The target was a tail fiber protein from an unclassified Caudoviricetes phage.

Target sequence: MLYRIQSTALGQSGNTLLILPNATITVRDANGDLARLYADPDEITEIPNPTLSDAAGGYDFYVEYGDYYDITVALNGQSVDDRVYPIDMGLGARVDAAAATATEQAGIATTKAGESNASAVTSQAWAESDTAPGDPGTKSAKTWAGEAAGDATAAAGSAAKAELFDGPKFNTIALMALYEDAKAGDVATVLSAFNGGVEHFDWIEGVA

Starting nanobody, numbered sequentially: EVQLVESGGGLVQAGGSLRLSCVASGITISNDQLAWYRQPPGNERDWVATISDDGTNYADSVKGRFTVSRDNAKNTLYLQMNSLEPEDTATYYCWDFTNNIWGQGTLVTVSS

Predicted starting complex, target first:
């Protein structure tokens, strides 16, 4: 990137400013070294230093950006010094572009954080929700585990009930009434009860 | 092809004289701003003299000893160097400021 220096070589004769054609233009960097001068920013064509003012007294060339340059305009044993501070005219635009990029990336990060949070909430619902975590009829892992525990309890209860039915079996109620080993809480099965079917009877102590 | 070609350099004793020529081809230099530069051994290129339609100008170190001129009919720039000193030892280049074209250079060695 090159900084353009464009000016007019001027001298003074009494109270009159004079344009100075064919003056030497010497450009030194902040170290005191001769600067490299270029004719065109798009084509790196070096010109000499010292260079010259043209027939109209103008000088127009490019230098690299830096701290400052000291410019000496000299003609006929007289010289005038000036100092130029090369400001990168595009620096503000580059800073603005970098800031815009940072803002865009922050927005993307915010969106992705929101998506991550939504995913975490969804995952927790599938793990723990008491209500349908997805479409109606779906169940969380916690709900499924609770139902499985409930089914296991029901199955254990059914198994316990089936063990009670392994008690004595009688063809008729009359035969049951003769059974002397009955205890309170026993269940007996009568295969030909008074209704013509199978009945399960609880033994109650003191009844016969 | 556009080019500038210097000639006339050589070895000369201190106090002597040389005339350098710079012949242009492929362009006409008659209205151009032209200059001589020199590069002493191991040093950077220095400005020596300028000629344009508005006149001539010289570096302080050569003023009064060197004369720049041109011959438009021959499309040639000249540098007459008199009272040469060992400090004048350098490769001398012509430069067409108007077209930003350099010659290849001609070596001048001034012996003490």
């Amino acid at each position: 990137m090159l900084y353009r220096i464009q000016s007019t070589a001027l001298g003074q004769s009494g109270n009159t400013l004079l344009i100075l054609p064919n003056a030497t233009i010497t450009v030194r960097d902040a170290n005191g070294d001769l600067a490299r001068l270029y004719a065109d920013p798009d084509e790196i064509t070096e010109i000499p230093n010292p260079t010259l003012s043209d027939a109209a007294g103008g000088y127009d060339f490019y230098v690299e950006y830096g701290d400052y340059y000291d410019i000496t305009v000299a003609l006929n044993g007289q010289s005038v010094d000036d100092r130029v501070y090369p400001i990168d005219m595009g620096l503000g635009a580059r800073v603005d572009a970098a800031a815009a990029t940072a803002t865009e990336q922050a927005g993307i990060a915010t969106t992705k954080a929101g998506e991550s949070n939504a995913s975490a909430v969804t995952s927790q619902a599938w793990a723990e929700s008491d209500t349908a975590p997805g479409d109606p009829g779906t169940k969380s892992a916690k709900t499924w585990a609770g139902e499985a525990a409930g089914d296991a309890t029901a199955a254990a209860g059914s198994a316990a009930k089936a063990e009670l039915f392994d008690g004595p079996k009688f063809n008729t109620i009359a035969l049951m009434a003769l059974y002397e080993d009955a205890k309170a809480g026993d269940v007996a099965t009568v295969l030909s009860a008074f209704n013509g079917g199978v009945e399960h009877f609880d033994w109650i102590e003191g009844v016969a | 092809e556009v080019q500038l070609v210097e000639s006339g350099g050589g070895l000369v004793q201190a106090g002597g004289s040389l005339r350098l020529s710079c012949v242009a081809s492929g362009i006409t230099i008659s209205n151009d701003q032209l200059a001589w530069y020199r590069q002493p051994p191991g040093n950077e290129r220095d400005w020596v003299a300028t000629i344009s339609d508005d006149g001539t100008n010289y570096a302080d170190s050569v003023k009064g000893r060197f004369t720049v001129s041109r011959d438009n009919a021959k499309n040639t720039l000249y540098l007459q160097m008199n009272s040469l000193e060992p400090e004048d030892t350098a490769t001398y280049y012509c430069w067409d400021f108007t077209n930003n074209i350099w010659g290849q250079g001609t070596l001048v060695t001034v012996s003490s």

All structures and binding effects here were computed rather than measured.

Trial 1 made Q33E in CDR1, where the glutamine hydrogen-bonded to target N22 and the backbone of target S53. The prediction flagged a possible large loss of affinity. No reliable pose emerged. Glutamate has a similar shape but is charged and lacks the amide's hydrogen-bond donor, which this spot may need.

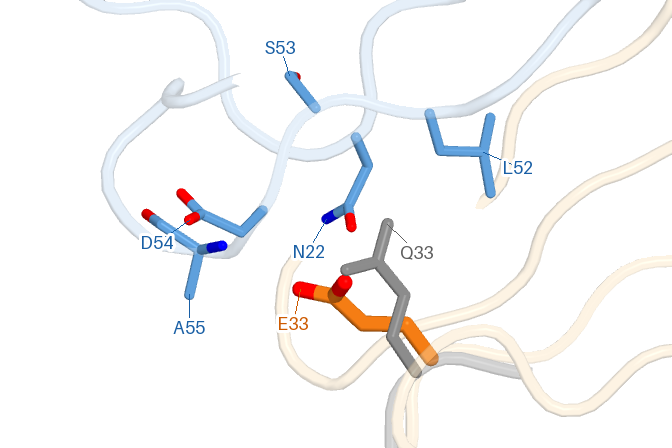
Q33E, with the old side chain gray, the new one orange, and target N22, L52, S53, D54 and A55 blue. Only one of the repeated predictions is pictured each time, with dashes for its possible hydrogen bonds; only those that persist from model to model count as bonds in the text.

Trial 2 made F97M in CDR3, replacing a ring that rested against target D54. Put simply, the binder was predicted to stick far less tightly. Its placement was uncertain, but flexible methionine may be a poor substitute for a flat, rigid surface.

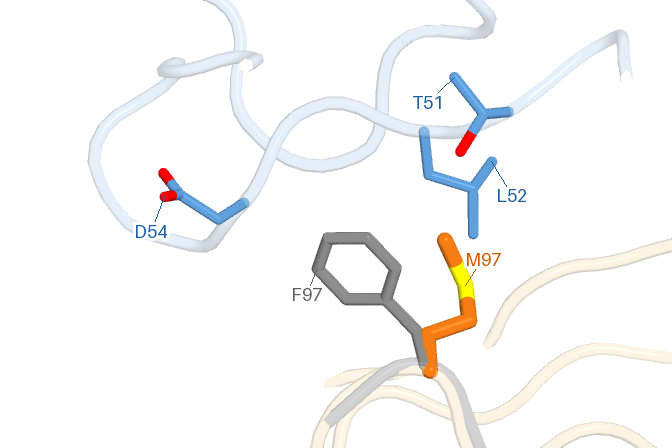
F97M laid onto the parent's pose, beside target T51, L52 and D54.

Trial 3 made N57S+F97M. In CDR2, N57 hydrogen-bonded to the backbone of target N22, while F97 lay against target D54. The pair yielded a much looser predicted binder, with no dependable pose. F97M had done that alone, so the serine's effect was unknown.

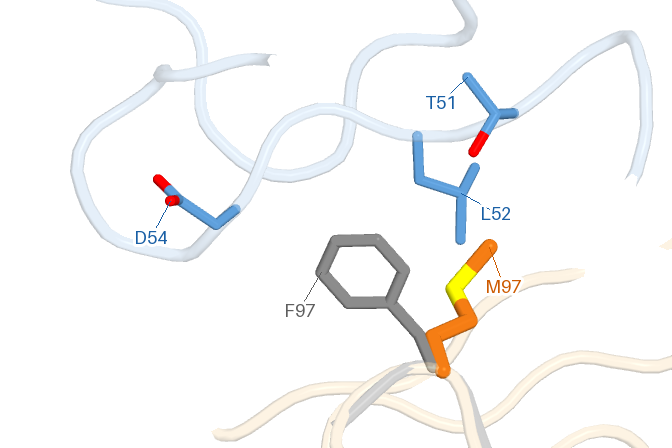
F97M from this pair on the parent's pose, near target T51, L52 and D54.

Trial 4 made D54S in the binder's CDR2, where the aspartate only grazed target P21, N22 and A55. The computed binding call was a gain, and this design became the parent. Serine still brushed target P21 and N22, so the contacts did not explain the result. Removing a charge from the interface rim may have helped.

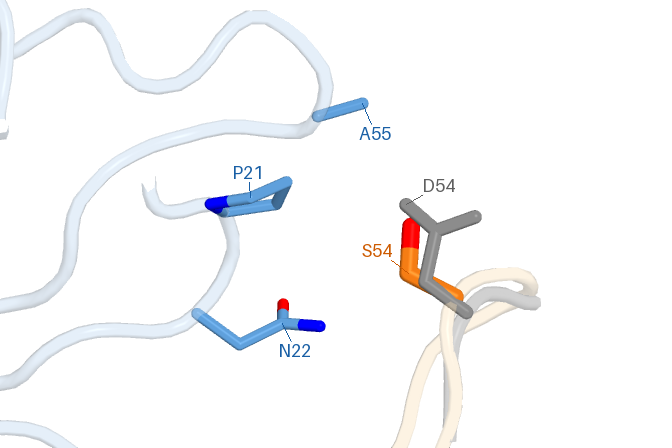
D54S beside target P21, N22 and A55.

Trial 5 made T50S+G55N in CDR2. T50 leaned on target N22, which G55 scarcely reached. Against the parent, the pair won by a wide margin on predicted binding and was carried forward with D54S. S50 and N55 each hydrogen-bonded to target N22 through backbone and side chain. S50 also packed against target L52, and N55 bonded to the backbone of target P21. Binder S52 traded its hydrogen bond with N22 for packing. The richer polar network probably explained the gain, though neither change was tried alone.

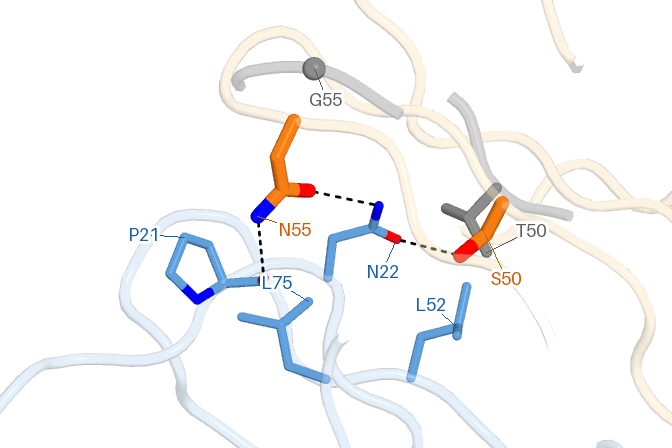
T50S+G55N with target P21, N22, L52 and L75.

Trial 6 made S50R, replacing the serine that bonded to target N22 and touched target L52. Arginine here was predicted to strongly disfavor binding. The variant could not be placed reliably, perhaps because a long, charged side chain had no room.

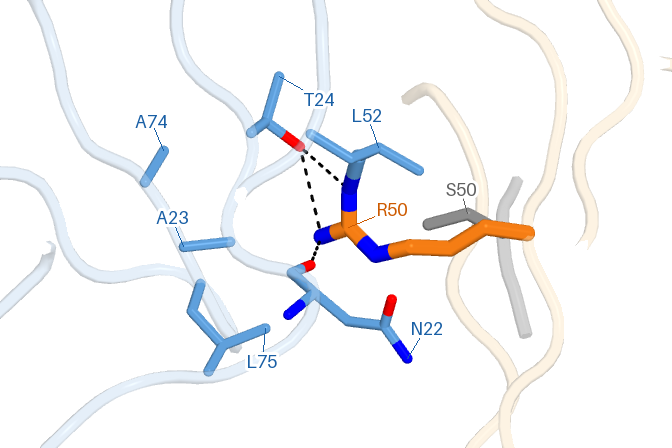
S50R among target N22, A23, T24, L52, A74 and L75.

Trial 7 made I51E+N55S in CDR2. I51 skimmed target N22, while N55 bonded to it and to the backbone of target P21. The prediction flagged a possible loss of affinity. S55 kept the bonds to N22 but lost the one to P21, and binder S50 lost its backbone bond to N22. E51 stayed marginal. Serine was possibly too short to bridge these target residues.

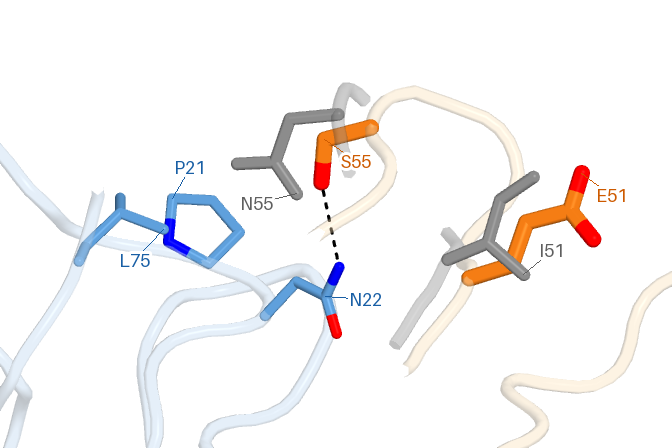
I51E+N55S near target P21, N22 and L75.

Trial 8 made N57L. In this parent, N57 bonded to the backbones of target N22, A74 and N76 and rested on target L75. In short, the modelled binder held on much less tightly. No trustworthy pose was found. Leucine is close to asparagine in size, so losing the hydrogen-bonding amide was the likely cause.

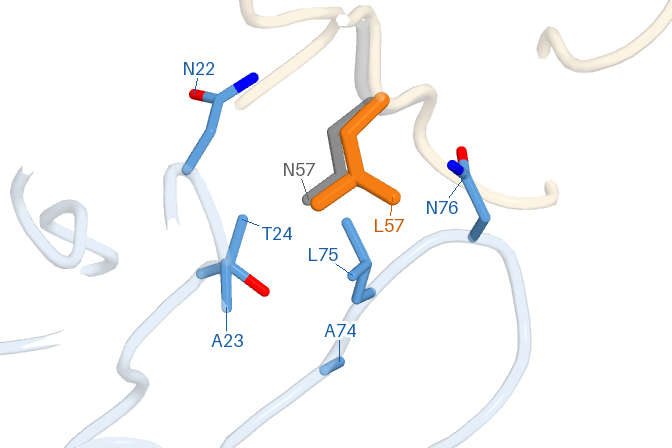
N57L on the parent's pose, with target N22, A74, L75 and N76.

Trial 9 made S50E+F97L. S50 engaged target N22 and L52, and F97 covered target L52 and D54. Together the changes gave a far looser predicted binder whose position was unresolved. Crowding and charge at binder position 50, loss of the aromatic ring, or both could have been responsible.

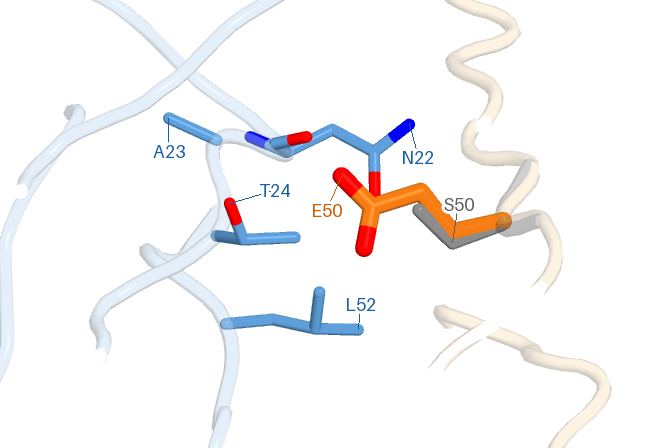
S50E on the parent's pose, beside target N22, A23, T24 and L52.

Trial 10 made S54I+N57Y. S54 lightly touched target P21, while N57 bonded to the target backbone at N22, A74 and N76. The computed call was a large loss of binding, without a reliable pose. Tyrosine probably could not reproduce the amide's bonds, in keeping with N57L, but the isoleucine may also have contributed.

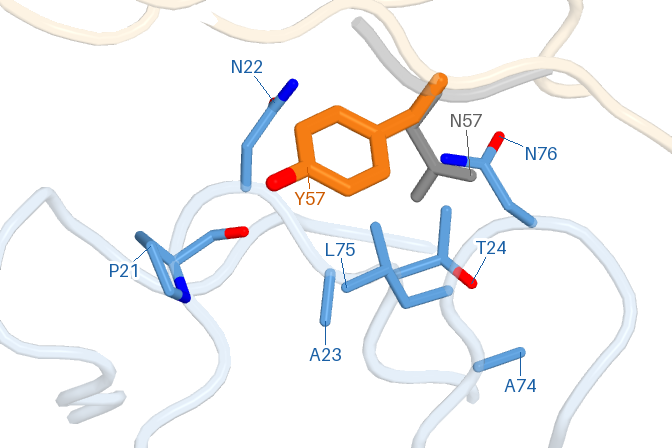
N57Y on the parent's pose, near target N22, A74, L75 and N76.

Trial 11 made S54N+N100D. S54 grazed target P21, and N100 in CDR3 grazed target T45, E46 and I47. Against the parent, the pair lost heavily on predicted binding. The pose was uncertain, and such faint contacts did not explain the drop. Repulsion between the new aspartate and target E46 was one possibility, but neither change was isolated.

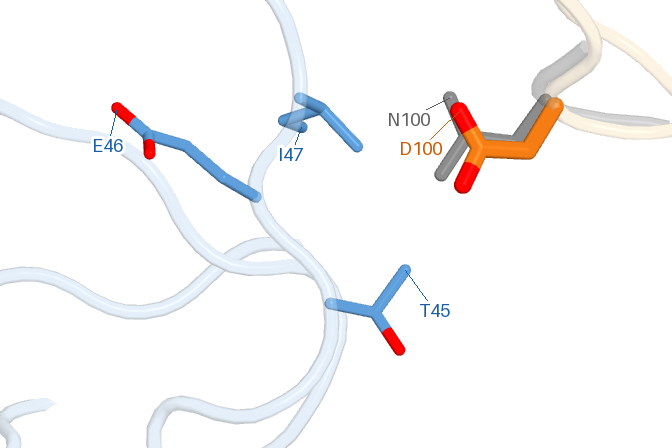
N100D on the parent's pose, next to target T45, E46 and I47.

Trial 12 made Q33Y. The glutamine packed against target N22 and L52 and bonded to N22 and the backbone of target S53. Tyrosine was predicted to work strongly against binding, and no convincing complex resulted. Together with Q33E, this suggested that the site suits a slim, neutral amide.

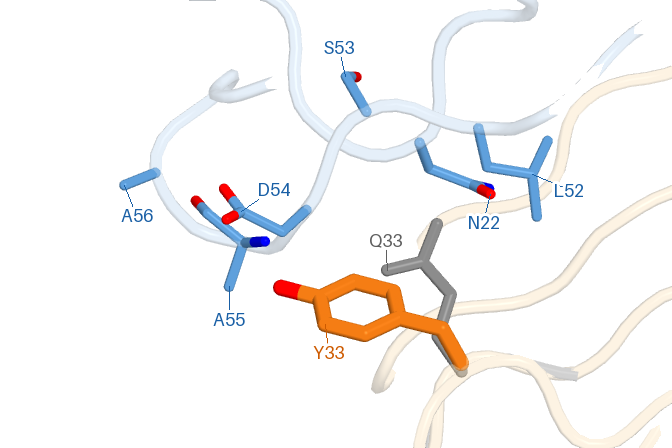
Q33Y on the parent's pose, with target N22, L52, S53 and D54.

Trial 13 made N55A, removing the amide that linked target N22 and the backbone of target P21. The prediction flagged a possible large drop in affinity. A55 only brushed N22, and even the bond from its backbone was gone. The asparagine may therefore have helped position the loop as well as making its own bonds.

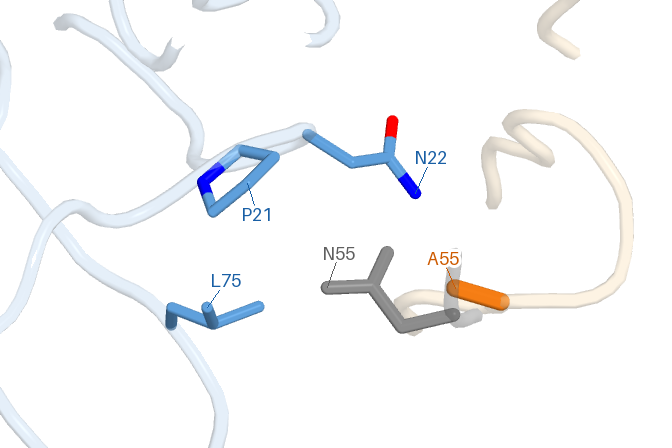
N55A beside target P21, N22 and L75.

Trial 14 made A35I in CDR1, where alanine just reached target L52. Simply put, the binder was expected to stick much more weakly. It had no well-defined pose. A larger hydrophobic group might seem to suit a neighboring leucine, but branched isoleucine probably did not fit the space.

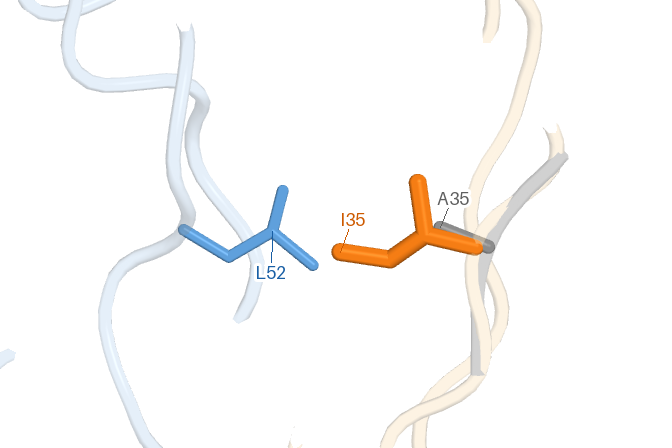
A35I on the parent's pose, next to target L52.

Trial 15 made I51E alone, at a residue in faint contact with target N22. It yielded a binder predicted to be about equivalent to the parent, which was retained. E51 stayed marginal, and binder S54 settled against target P21. This pointed to N55S as the likely source of the loss in trial 7.

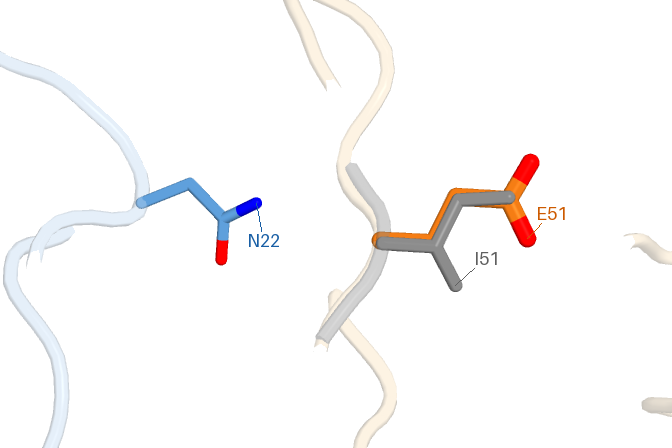
I51E near target N22.

Trial 16 made I51V+N55D. I51 hardly met target N22, whereas N55 bonded to it and to the backbone of target P21. The computed binding call was a loss. V51 remained peripheral, and D55 kept only its backbone bond to N22. Since position 51 had tolerated glutamate, the likelier cause was aspartate, whose side chain cannot donate a hydrogen bond to a backbone carbonyl.

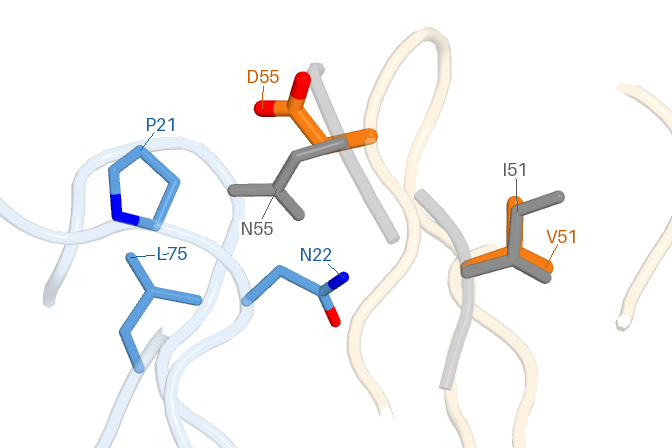
I51V+N55D with target P21, N22 and L75.

Trial 17 made T56I in CDR2, where the threonine's backbone bonded to target N76. Against the parent, it roughly tied on predicted binding and was not kept. I56 lost that bond and only skimmed target N22 and N76, suggesting that neither the bond nor the threonine side chain was essential.

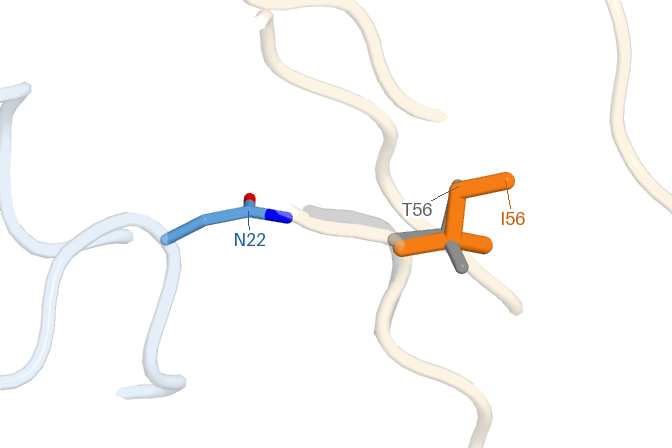
T56I near target N22.

The best design was D54S+T50S+G55N, from trial 5. It had a confidently modelled interface and was predicted to bind far better than the starting nanobody.

Final sequence: EVQLVESGGGLVQAGGSLRLSCVASGITISNDQLAWYRQPPGNERDWVASISDSNTNYADSVKGRFTVSRDNAKNTLYLQMNSLEPEDTATYYCWDFTNNIWGQGTLVTVSS

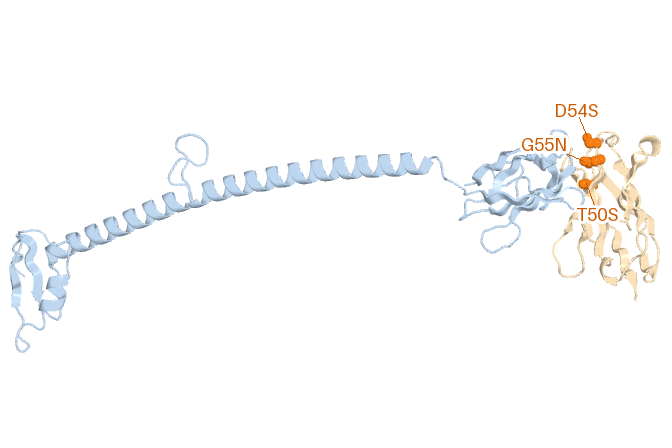
The final complex, with the target pale blue, the binder pale orange, and the side chains changed by D54S+T50S+G55N as orange spheres.

The predictions favored a binder that surrounded target N22 and the nearby backbone with neutral hydrogen-bonding groups: glutamine at binder position 33, a small serine at 50, and asparagines at 55 and 57. Serine was preferred to aspartate at 54. Aromatic residues supplied much of the packing, with F97 against target L52 and D54. Binder Y37, W47, W95 and W102, which were never varied, together covered target T24, P48, P50 and L52.

The predictions argued against replacing the amides at binder positions 33, 55 and 57, even with their matching acids where those were tried. They also disfavored a long, charged side chain at 50, extra bulk at 35, and loss of the ring at 97. Positions 51 and 56 each tolerated a change, with no predicted gain.